# Reading an antibody interface, side chain by side chain

The target is a large polyvalent protein-associated domain-containing protein from Sodaliphilus pleomorphus, possibly just one domain of it: MIPEWVKHTWLMLQRLIRDCDYYLGCGNRCAKHLWARDEEAQITEMRKLLAELPDEYKPEWLTSKKIDVYESKMLNLQPVVL

The starting binder is an antibody Fv: VH: EVQLVESGGGLIQPGGSLRLSCAASGFTFSSYGMSWVRQAPGKGLEWVSVIDDRGNIAYADSVKGRFTISRDNSKNTLYLQMSSLRAEDTAVYYCAREKDFALDYWGQGTMVTVSS VL: DIQMTQSPFTLSASVGDRVTITCRASQSIFFFLNWYQQKPGKAPKLLIYAADNLQSGVPSRFSGSESGTDFTLTISSLQPEDFATYYCQQSSSTGFTFGQGTKVEIK

In silico complex, binder last:
């Protein structure tokens, strides 16, 4: 049985990702569409929640490398080398 | 109790435009995402669009560029502006409340018929 | 684009039967899958969210489970009010997709 706090963390991560996808797409890079209403704070929360998950509960659909790509695109940094 | 009431459906010719409304009550409207879901006569459910509590929007590929979802939190109302309507857009259109990526409350729908 | 394949399309059952409906995703959707019940002339009603969580007010005879890309709705002992059409629905950051539906009919 997966703990409820883990499921809640996964739901929150999915919400943060939806915000980033919209921000980078049709949201025209407007920070009011982000949960944190700030690009750096949004990325920080994603990293925090992912790091809090034990390895056995880390989602396969979100890695720290994918968060790095979001950060690069949202903060106009150098492209992340995969 | 949560209530969602759709209106604005009717008969329209192909290429026409129509605006649907959904009046919400019984909850803090600005705190929830909202979706439109349609169902053609005798067919299954098809998701149309979502707008979340921050104004983030997504559309089904079948309606992108033709439909525009919007909300007015001061009037507790969700809208769907439909344009370039086609016969395959004929359906009952449901308004639904989104919570945690699920549609937990639904209206009773409004019928849109696109016919010559 | 994520495809949801629901089976069976139609299921005949008797009151008291254990009913199982399956929904398969074309790729991993993790636990982001919901189940809905729709009776003729009525709006859909949420039964199960996040693969296996029972919505408030839904009878405990309904349950959900997942294994890989296969999701299952089970009705442990079918009641007369359970004859309806059931839909699965995936949720992702880019939108939602419904299965084709499964109509549960009286045998």
């Amino acid at each position: 049985m997966i703990p409820e706090w883990v499921k809640h963390t996964w739901l929150m991560l999915q919400r943060l990702i939806r915000d980033c996808d919209y921000y980078l797409g049709c949201g025209n890079r407007c920070a009011k569409h982000l949960w944190a209403r700030d690009e750096e704070a949004q990325i920080t929360e994603m990293r925090k929640l992912l790091a809090e998950l034990p390895d056995e509960y880390k989602p396969e659909w979100l890695t720290s490398k994918k968060i790095d790509v979001y950060e690069s695109k949202m903060l106009n940094l150098q492209p992340v080398v995969l | 109790e949560v209530q969602l009431v759709e209106s604005g459906g009717g008969l329209i010719q192909p290429g026409g435009s129509l605006r649907l409304s959904c009046a919400a009550s019984g909850f803090t409207f600005s705190s929830y995402g909202m979706s439109w879901v349609r169902q053609a006569p005798g067919k299954g459910l098809e998701w149309v669009s979502v707008i979340d509590d921050r104004g983030n929007i997504a559309y089904a590929d079948s309606v992108k560029g033709r439909f525009t979802i919007s909300r007015d939190n001061s009037k507790n109302t969700l809208y769907l502006q439909m344009s370039s309507l086609r016969a395959e857009d004929t359906a009952v259109y449901y308004c639904a409340r989104e919570k945690d990526f699920a549609l937990d409350y639904w209206g009773q729908g409004t019928m849109v018929t696109v016919s010559s | 684009d994520i495809q949801m394949t629901q089976s069976p399309f139609t299921l005949s059952a008797s009151v008291g039967d254990r009913v199982t409906i399956t929904c398969r995703a074309s790729q991993s959707i993790f636990f982001f899958l919901n189940w809905y019940q729709q009776k003729p002339g009525k709006a859909p009603k949420l039964l199960i969210y996040a693969a296996d969580n029972l919505q408030s007010g839904v009878p405990s005879r309904f349950s959900g489970s997942e294994s890989g890309t296969d999701f299952t709705l089970t009705i442990s002992s079918l009641q007369p009010e359970d004859f309806a059409t059931y839909y699965c629905q995936q949720s992702s950051s880019t939108g939602f997709t419904f299965g084709q539906g499964t109509k549960v009919e009286i045998k």

The site is largely helical. VL faces K7, W10 and L11 of the target, while VH faces R15, R18, D19, Y22 and H33. Numbering is sequential along each chain. Binder residues carry a VH or VL label, and unlabelled residues belong to the target.

All structures and binding effects here are computed rather than measured, and they may be mistaken. Each round is compared with the parent sequence, meaning the best design so far.

## Round 1: VH I57→V/A58→Y

The predicted affinity of this variant comes out far ahead, and it becomes the parent sequence. Both positions lie in CDR-H2. VH A58 has no steady contact, whereas tyrosine packs against R18 and Y22. VH V57 trades isoleucine's packing on Y22 for a backbone hydrogen bond to it. A ring offers a broad surface to both arginine and tyrosine, a plausible source of the gain, though neither change is tested alone.

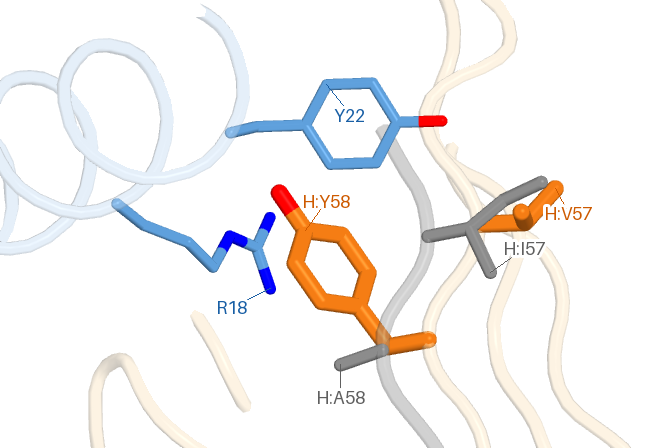
VH I57→V/A58→Y beside R18 and Y22, with old side chains gray, new ones orange and target residues blue. These views use one predicted model apiece and draw its polar contacts as dashes; some don't hold up in repeat predictions, and the text doesn't count them.

## Round 2: VH D53→L/VL S28→T

With these changes, the predicted verdict for binding is severe impairment. VH D53, in CDR-H2, only grazes R15 in the parent sequence, and leucine finds no steady partner. VL 28, in CDR-L1, brushes E60 as either serine or threonine. Removing a negative charge near an arginine may be costly, but such faint contacts hardly explain so large a loss.

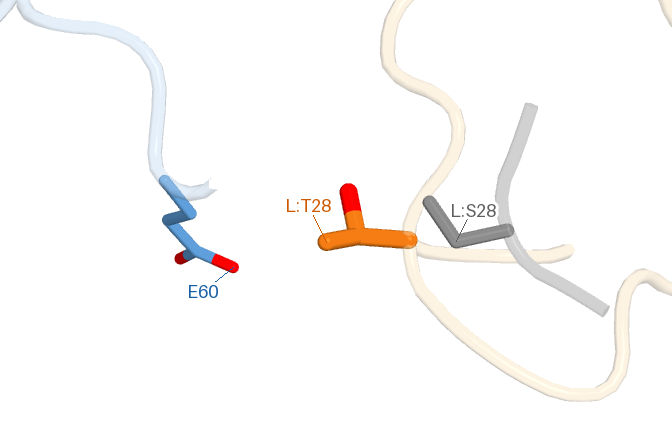
VL S28→T with target E60.

## Round 3: VL F32→T/T94→Y

When this pair is introduced, binding is predicted to improve, and both changes are carried forward. In CDR-L1, VL F32 packs on W10, L11, Q14 and W61, while threonine keeps only W10. In CDR-L3, VL 94 goes from no steady contact to packing on R18 and D21, with hydrogen bonds to D21 and the R18 backbone. VL F30 also reaches I2 and Y57. The new tyrosine may outweigh the lost ring, or the smaller threonine may let its loop settle differently.

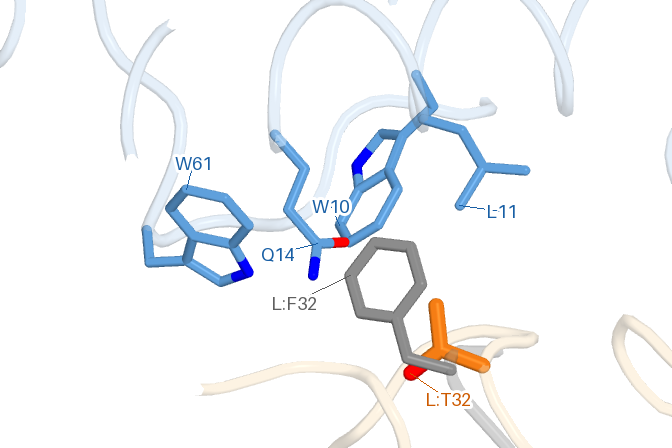
VL F32→T with W10, L11, Q14 and W61.

## Round 4: VH Y58→W/VL F31→H

Against the parent sequence, the modelled advantage lies heavily with the parent. Tryptophan at VH 58 keeps the packing on R18 and Y22. VL F31, in CDR-L1, spans I2, K7, W10 and L11, but histidine reaches only W10, and both its neighbours lose contacts. A smaller, more polar ring seems ill suited to this greasy patch, although the tryptophan may share the blame.

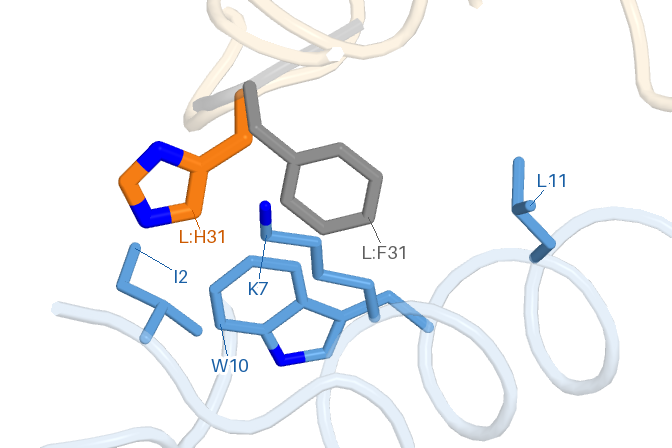
VL F31→H with I2, K7, W10 and L11.

## Round 5: VH G55→R/VL F31→L

The binder's predicted hold on the target loosens. VH 55, in CDR-H2, merely skims Y22 before and after. Leucine at VL 31 retains I2, K7 and W10 but misses L11, and VL A50 loses its contacts with K7. Hydrophobicity alone may not replace a flat ring, though losing the flexible glycine could also matter.

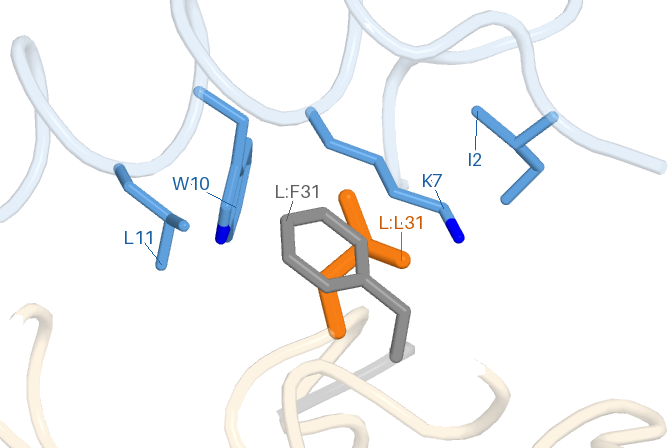
VL F31→L with I2, K7, W10 and L11.

## Round 6: VH N56→H/VL F30→L

In this variant, the computed interaction is greatly weakened. VH N56, in CDR-H2, packs on Y22 and H33 and hydrogen-bonds to both the side chain and backbone of H33. Histidine keeps everything except the backbone bond. Leucine at VL 30 keeps W10, Y57 and P59 but gives up I2. Either loss could contribute, and new contacts elsewhere do not compensate.

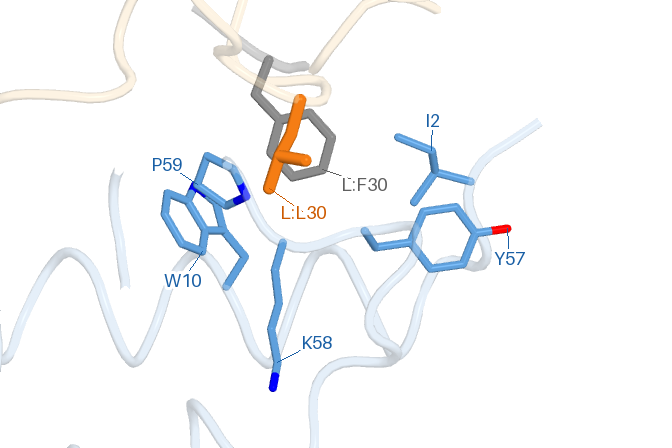
VL F30→L with I2, W10, Y57, K58 and P59.

## Round 7: VH N56→Q/VL Y94→K

Predicted affinity comes out far behind that of the parent sequence. Glutamine, one carbon longer than asparagine, gains a hydrogen bond to D19 but, like histidine, misses the H33 backbone. Lysine at VL 94 loses all of tyrosine's contacts with R18 and D21, and its positive charge is probably unwelcome near R18. The two effects cannot be separated.

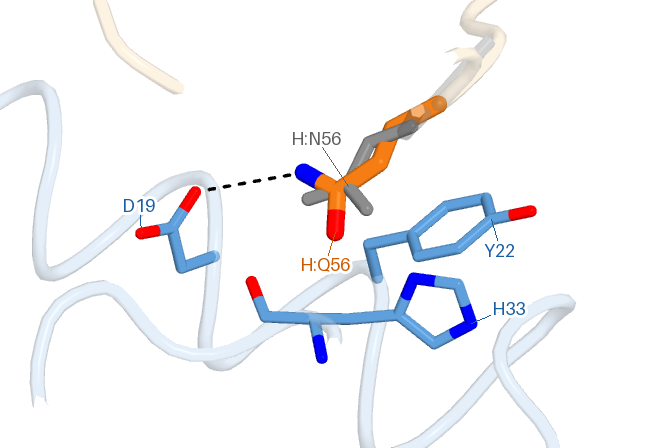
VH N56→Q with D19, Y22 and H33.

## Round 8: VH R54→H

Here the predicted verdict is no real change, so the parent sequence stays. VH R54, in CDR-H2, forms a salt bridge with D19 and a hydrogen bond to the H33 backbone, but sits near the like-charged R15. Histidine instead hydrogen-bonds to R15 and the L34 backbone and packs on H33, W35 and R37. The two sets of contacts appear to be worth about the same.

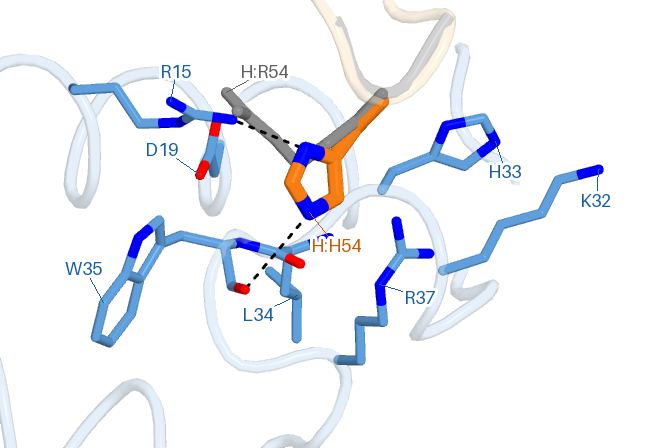
VH R54→H with R15, D19, H33, L34, W35 and R37.

## Round 9: VH V57→W/VL S93→N

With this pair introduced, binding is expected to stay about the same, and neither change is kept. VH V57 makes only glancing contact with Y22, whereas tryptophan hydrogen-bonds to it and packs on Y22 and C26. VL 93, in CDR-L3, goes from no steady contact to brushing Q14, I17 and R18. More contact does not automatically earn a better prediction.

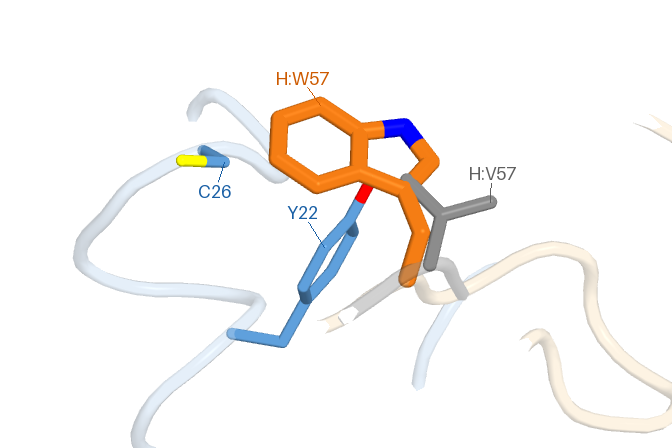
VH V57→W with Y22 and C26.

## Round 10: VL F31→L/A50→M

The predicted advantage goes to the parent sequence. Leucine at VL 31 touches I2, W10 and Y57 but loses K7 and L11. Methionine at VL 50, in CDR-L2, packs on those two residues, yet lacks alanine's backbone hydrogen bond to K7. VL F30 also loses I2, Y57 and P59. Covering the patch with two flexible side chains seems a poor substitute for the original arrangement.

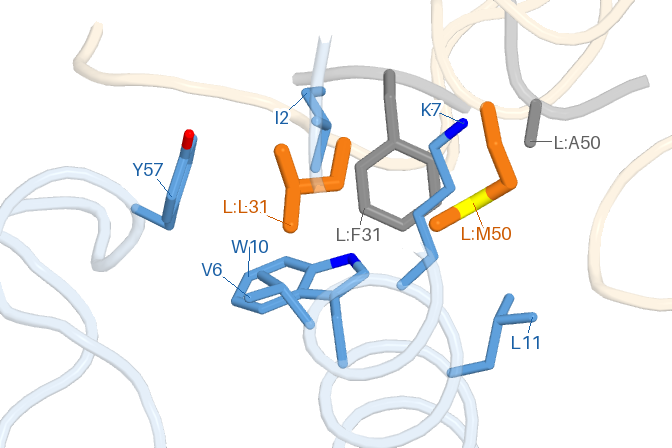
VL F31→L/A50→M with I2, K7, W10, L11 and Y57.

## Round 11: VH F101→Q

The modelled hold on the target tightens, and this variant becomes the parent sequence. VH F101, in CDR-H3, packs on L11, R15 and R18. Glutamine keeps L11 and adds a hydrogen bond to Q14. Meanwhile VH R54 gives up its D19 salt bridge and bonds to the backbone of L34 and W35. Because the change stands alone, it earns the credit, probably because an amide suits these polar surroundings better than a bare ring.

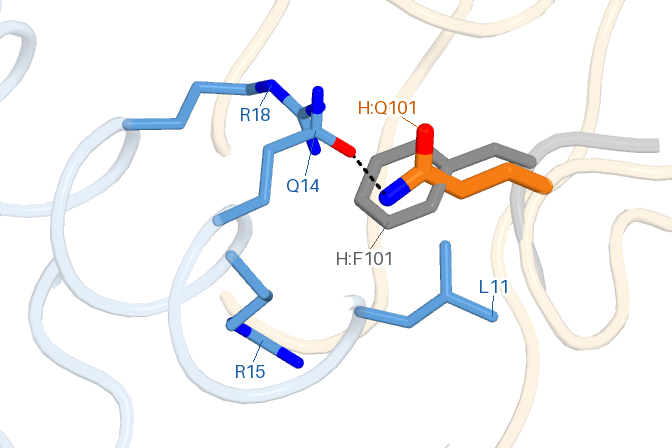
VH F101→Q with L11, Q14, R15 and R18.

## Round 12: VL F30→Y

The computed interaction is essentially preserved, and the parent sequence is retained. Phenylalanine packs on I2, W10 and Y57, while tyrosine packs on W10 and W61. VL F31 also loses I2. This position apparently accepts either ring, perhaps because new packing offsets the old.

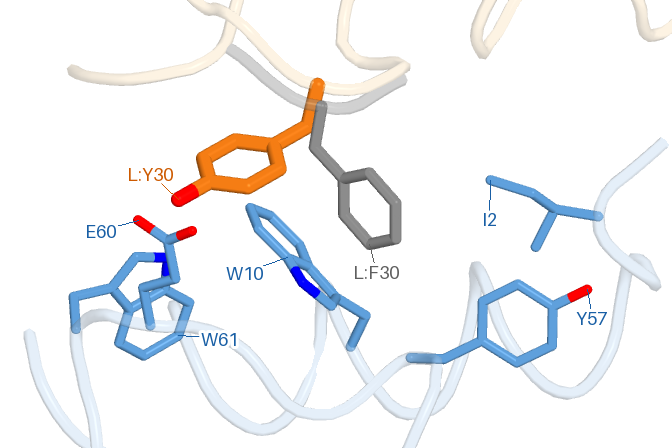
VL F30→Y with I2, W10, Y57, E60 and W61.

## Round 13: VL F31→Y/Y94→N

The variant's predicted affinity comes out behind. Tyrosine at VL 31 keeps only W10 from phenylalanine's patch, and VL F30, VL T32 and VL A50 each lose a contact. Asparagine at VL 94 gives up the packing on R18. The hydroxyl tolerated at VL 30 may fit poorly one position along, but the second change clouds that inference.

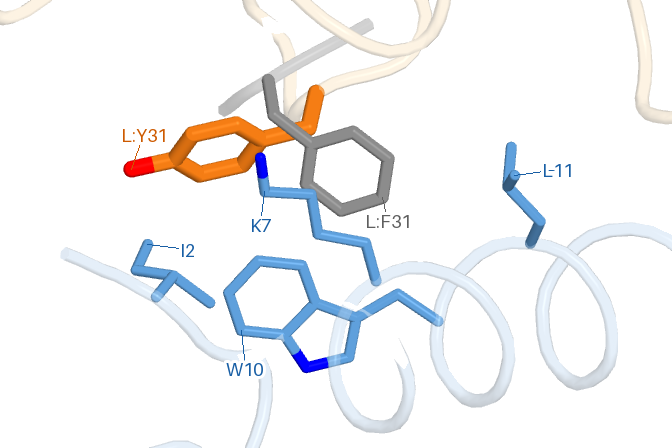
VL F31→Y with I2, K7, W10 and L11.

## Round 14: VH Y58→T/VL F31→D

The predicted verdict is a large impairment. The variant cannot be placed reliably on the target, so its contacts are unknown. It lacks both the ring against R18 and Y22 and the ring against I2, K7, W10 and L11. Removing both, while putting a charge at a hydrophobic patch, plausibly leaves too little to anchor the binder.

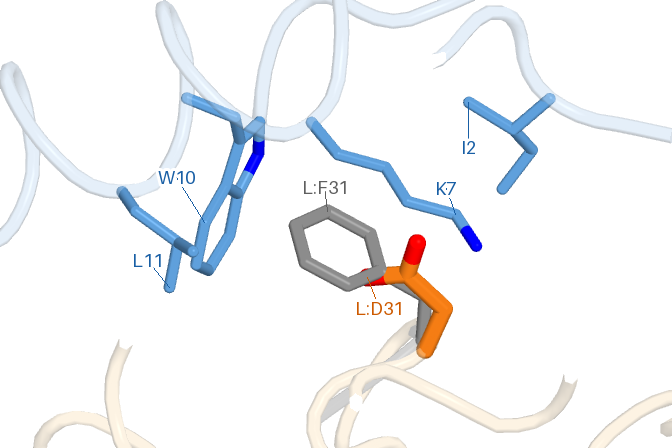
VL F31→D, superimposed on the parent's pose, with I2, K7, W10 and L11.

## Round 15: VH D100→R

Binding is predicted to stay about level, so the change is not kept. In CDR-H3, aspartate lightly touches H8 and L11, and arginine lightly touches E4 and L11. Tolerance of a full charge reversal suggests that this side chain contributes little.

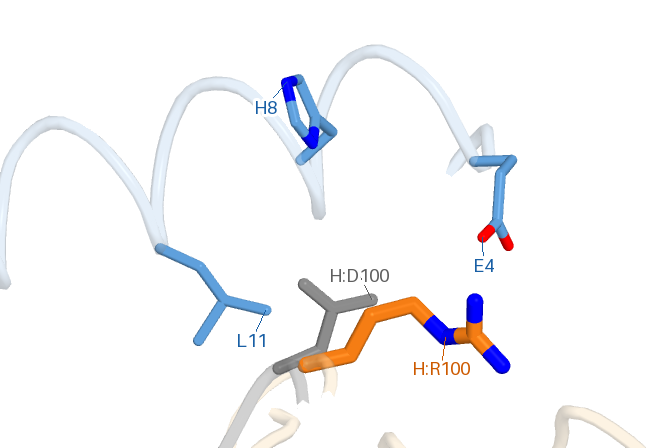
VH D100→R with E4, H8 and L11.

## Round 16: VH D100→E/VL S92→G

The modelled comparison is a tie, and the parent sequence stands. The longer glutamate reaches H8 and hydrogen-bonds to it, with no evident benefit. VL 92, in CDR-L3, keeps its bond to Q14 as glycine, since that bond uses the binder's backbone.

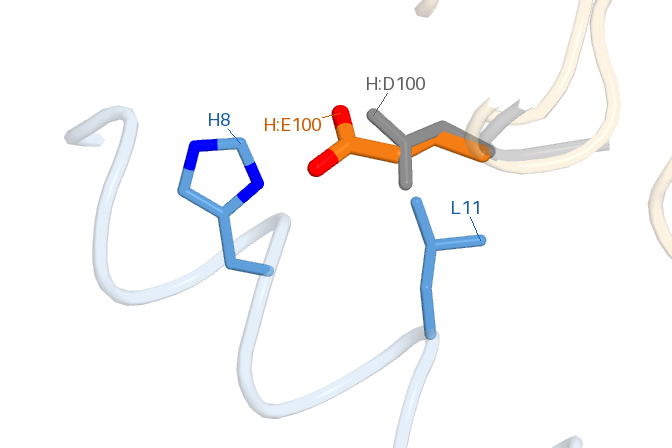
VH D100→E with H8 and L11.

## Round 17: VH D52→N/VL S93→D

The predicted hold is about unchanged, and the pair is not adopted. Asparagine at VH 52, in CDR-H2, removes a like charge beside D19 and only skims R15 and D19. VL 93 shifts from grazing Q14 to grazing R18, and VH Y58 loses its packing on R18. Any relief from repulsion seems small or is offset.

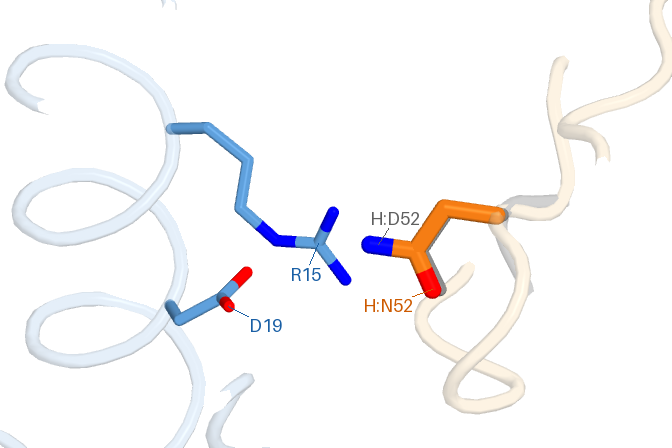
VH D52→N with R15 and D19.

## The final design

The best design is the round 11 variant: VH: EVQLVESGGGLIQPGGSLRLSCAASGFTFSSYGMSWVRQAPGKGLEWVSVIDDRGNVYYADSVKGRFTISRDNSKNTLYLQMSSLRAEDTAVYYCAREKDQALDYWGQGTMVTVSS VL: DIQMTQSPFTLSASVGDRVTITCRASQSIFFTLNWYQQKPGKAPKLLIYAADNLQSGVPSRFSGSESGTDFTLTISSLQPEDFATYYCQQSSSYGFTFGQGTKVEIK

It carries VH I57→V/A58→Y/F101→Q and VL F32→T/T94→Y. It is predicted to bind far better than the starting Fv, with a confidently modelled interface.

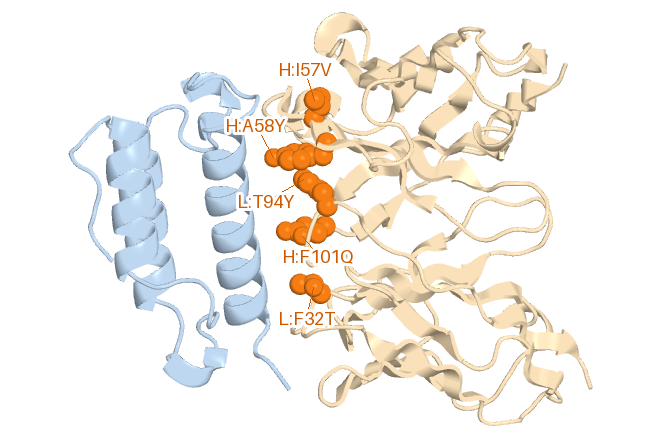
The whole final complex, with the target pale blue, the binder pale orange and side chains that differ from the start as orange spheres.

## What this target wants

The predictions favor aromatic cover at two places. The patch around I2, W10 and L11 takes phenylalanine at VL 31 and phenylalanine or tyrosine at VL 30. The surface around R18 and Y22 takes tyrosines at VH 58 and VL 94.

Polar groups complete the modelled interface. Glutamine at VH 101 bonds to Q14, asparagine at VH 56 holds H33, and VH D53 and VL D52 form salt bridges with R15 and K7, respectively. VH 54 accepts arginine or histidine, and VH 57, VH 100 and VL 93 appear permissive.

The predictions argue against replacing VL F31, since every variant that does so falls behind. They also disfavor lysine or asparagine at VL 94, larger residues at VH 56 and leucine at VH 53 or VL 30. These warnings all come from paired changes, so they are less certain than the predicted preference for glutamine over phenylalanine at VH 101.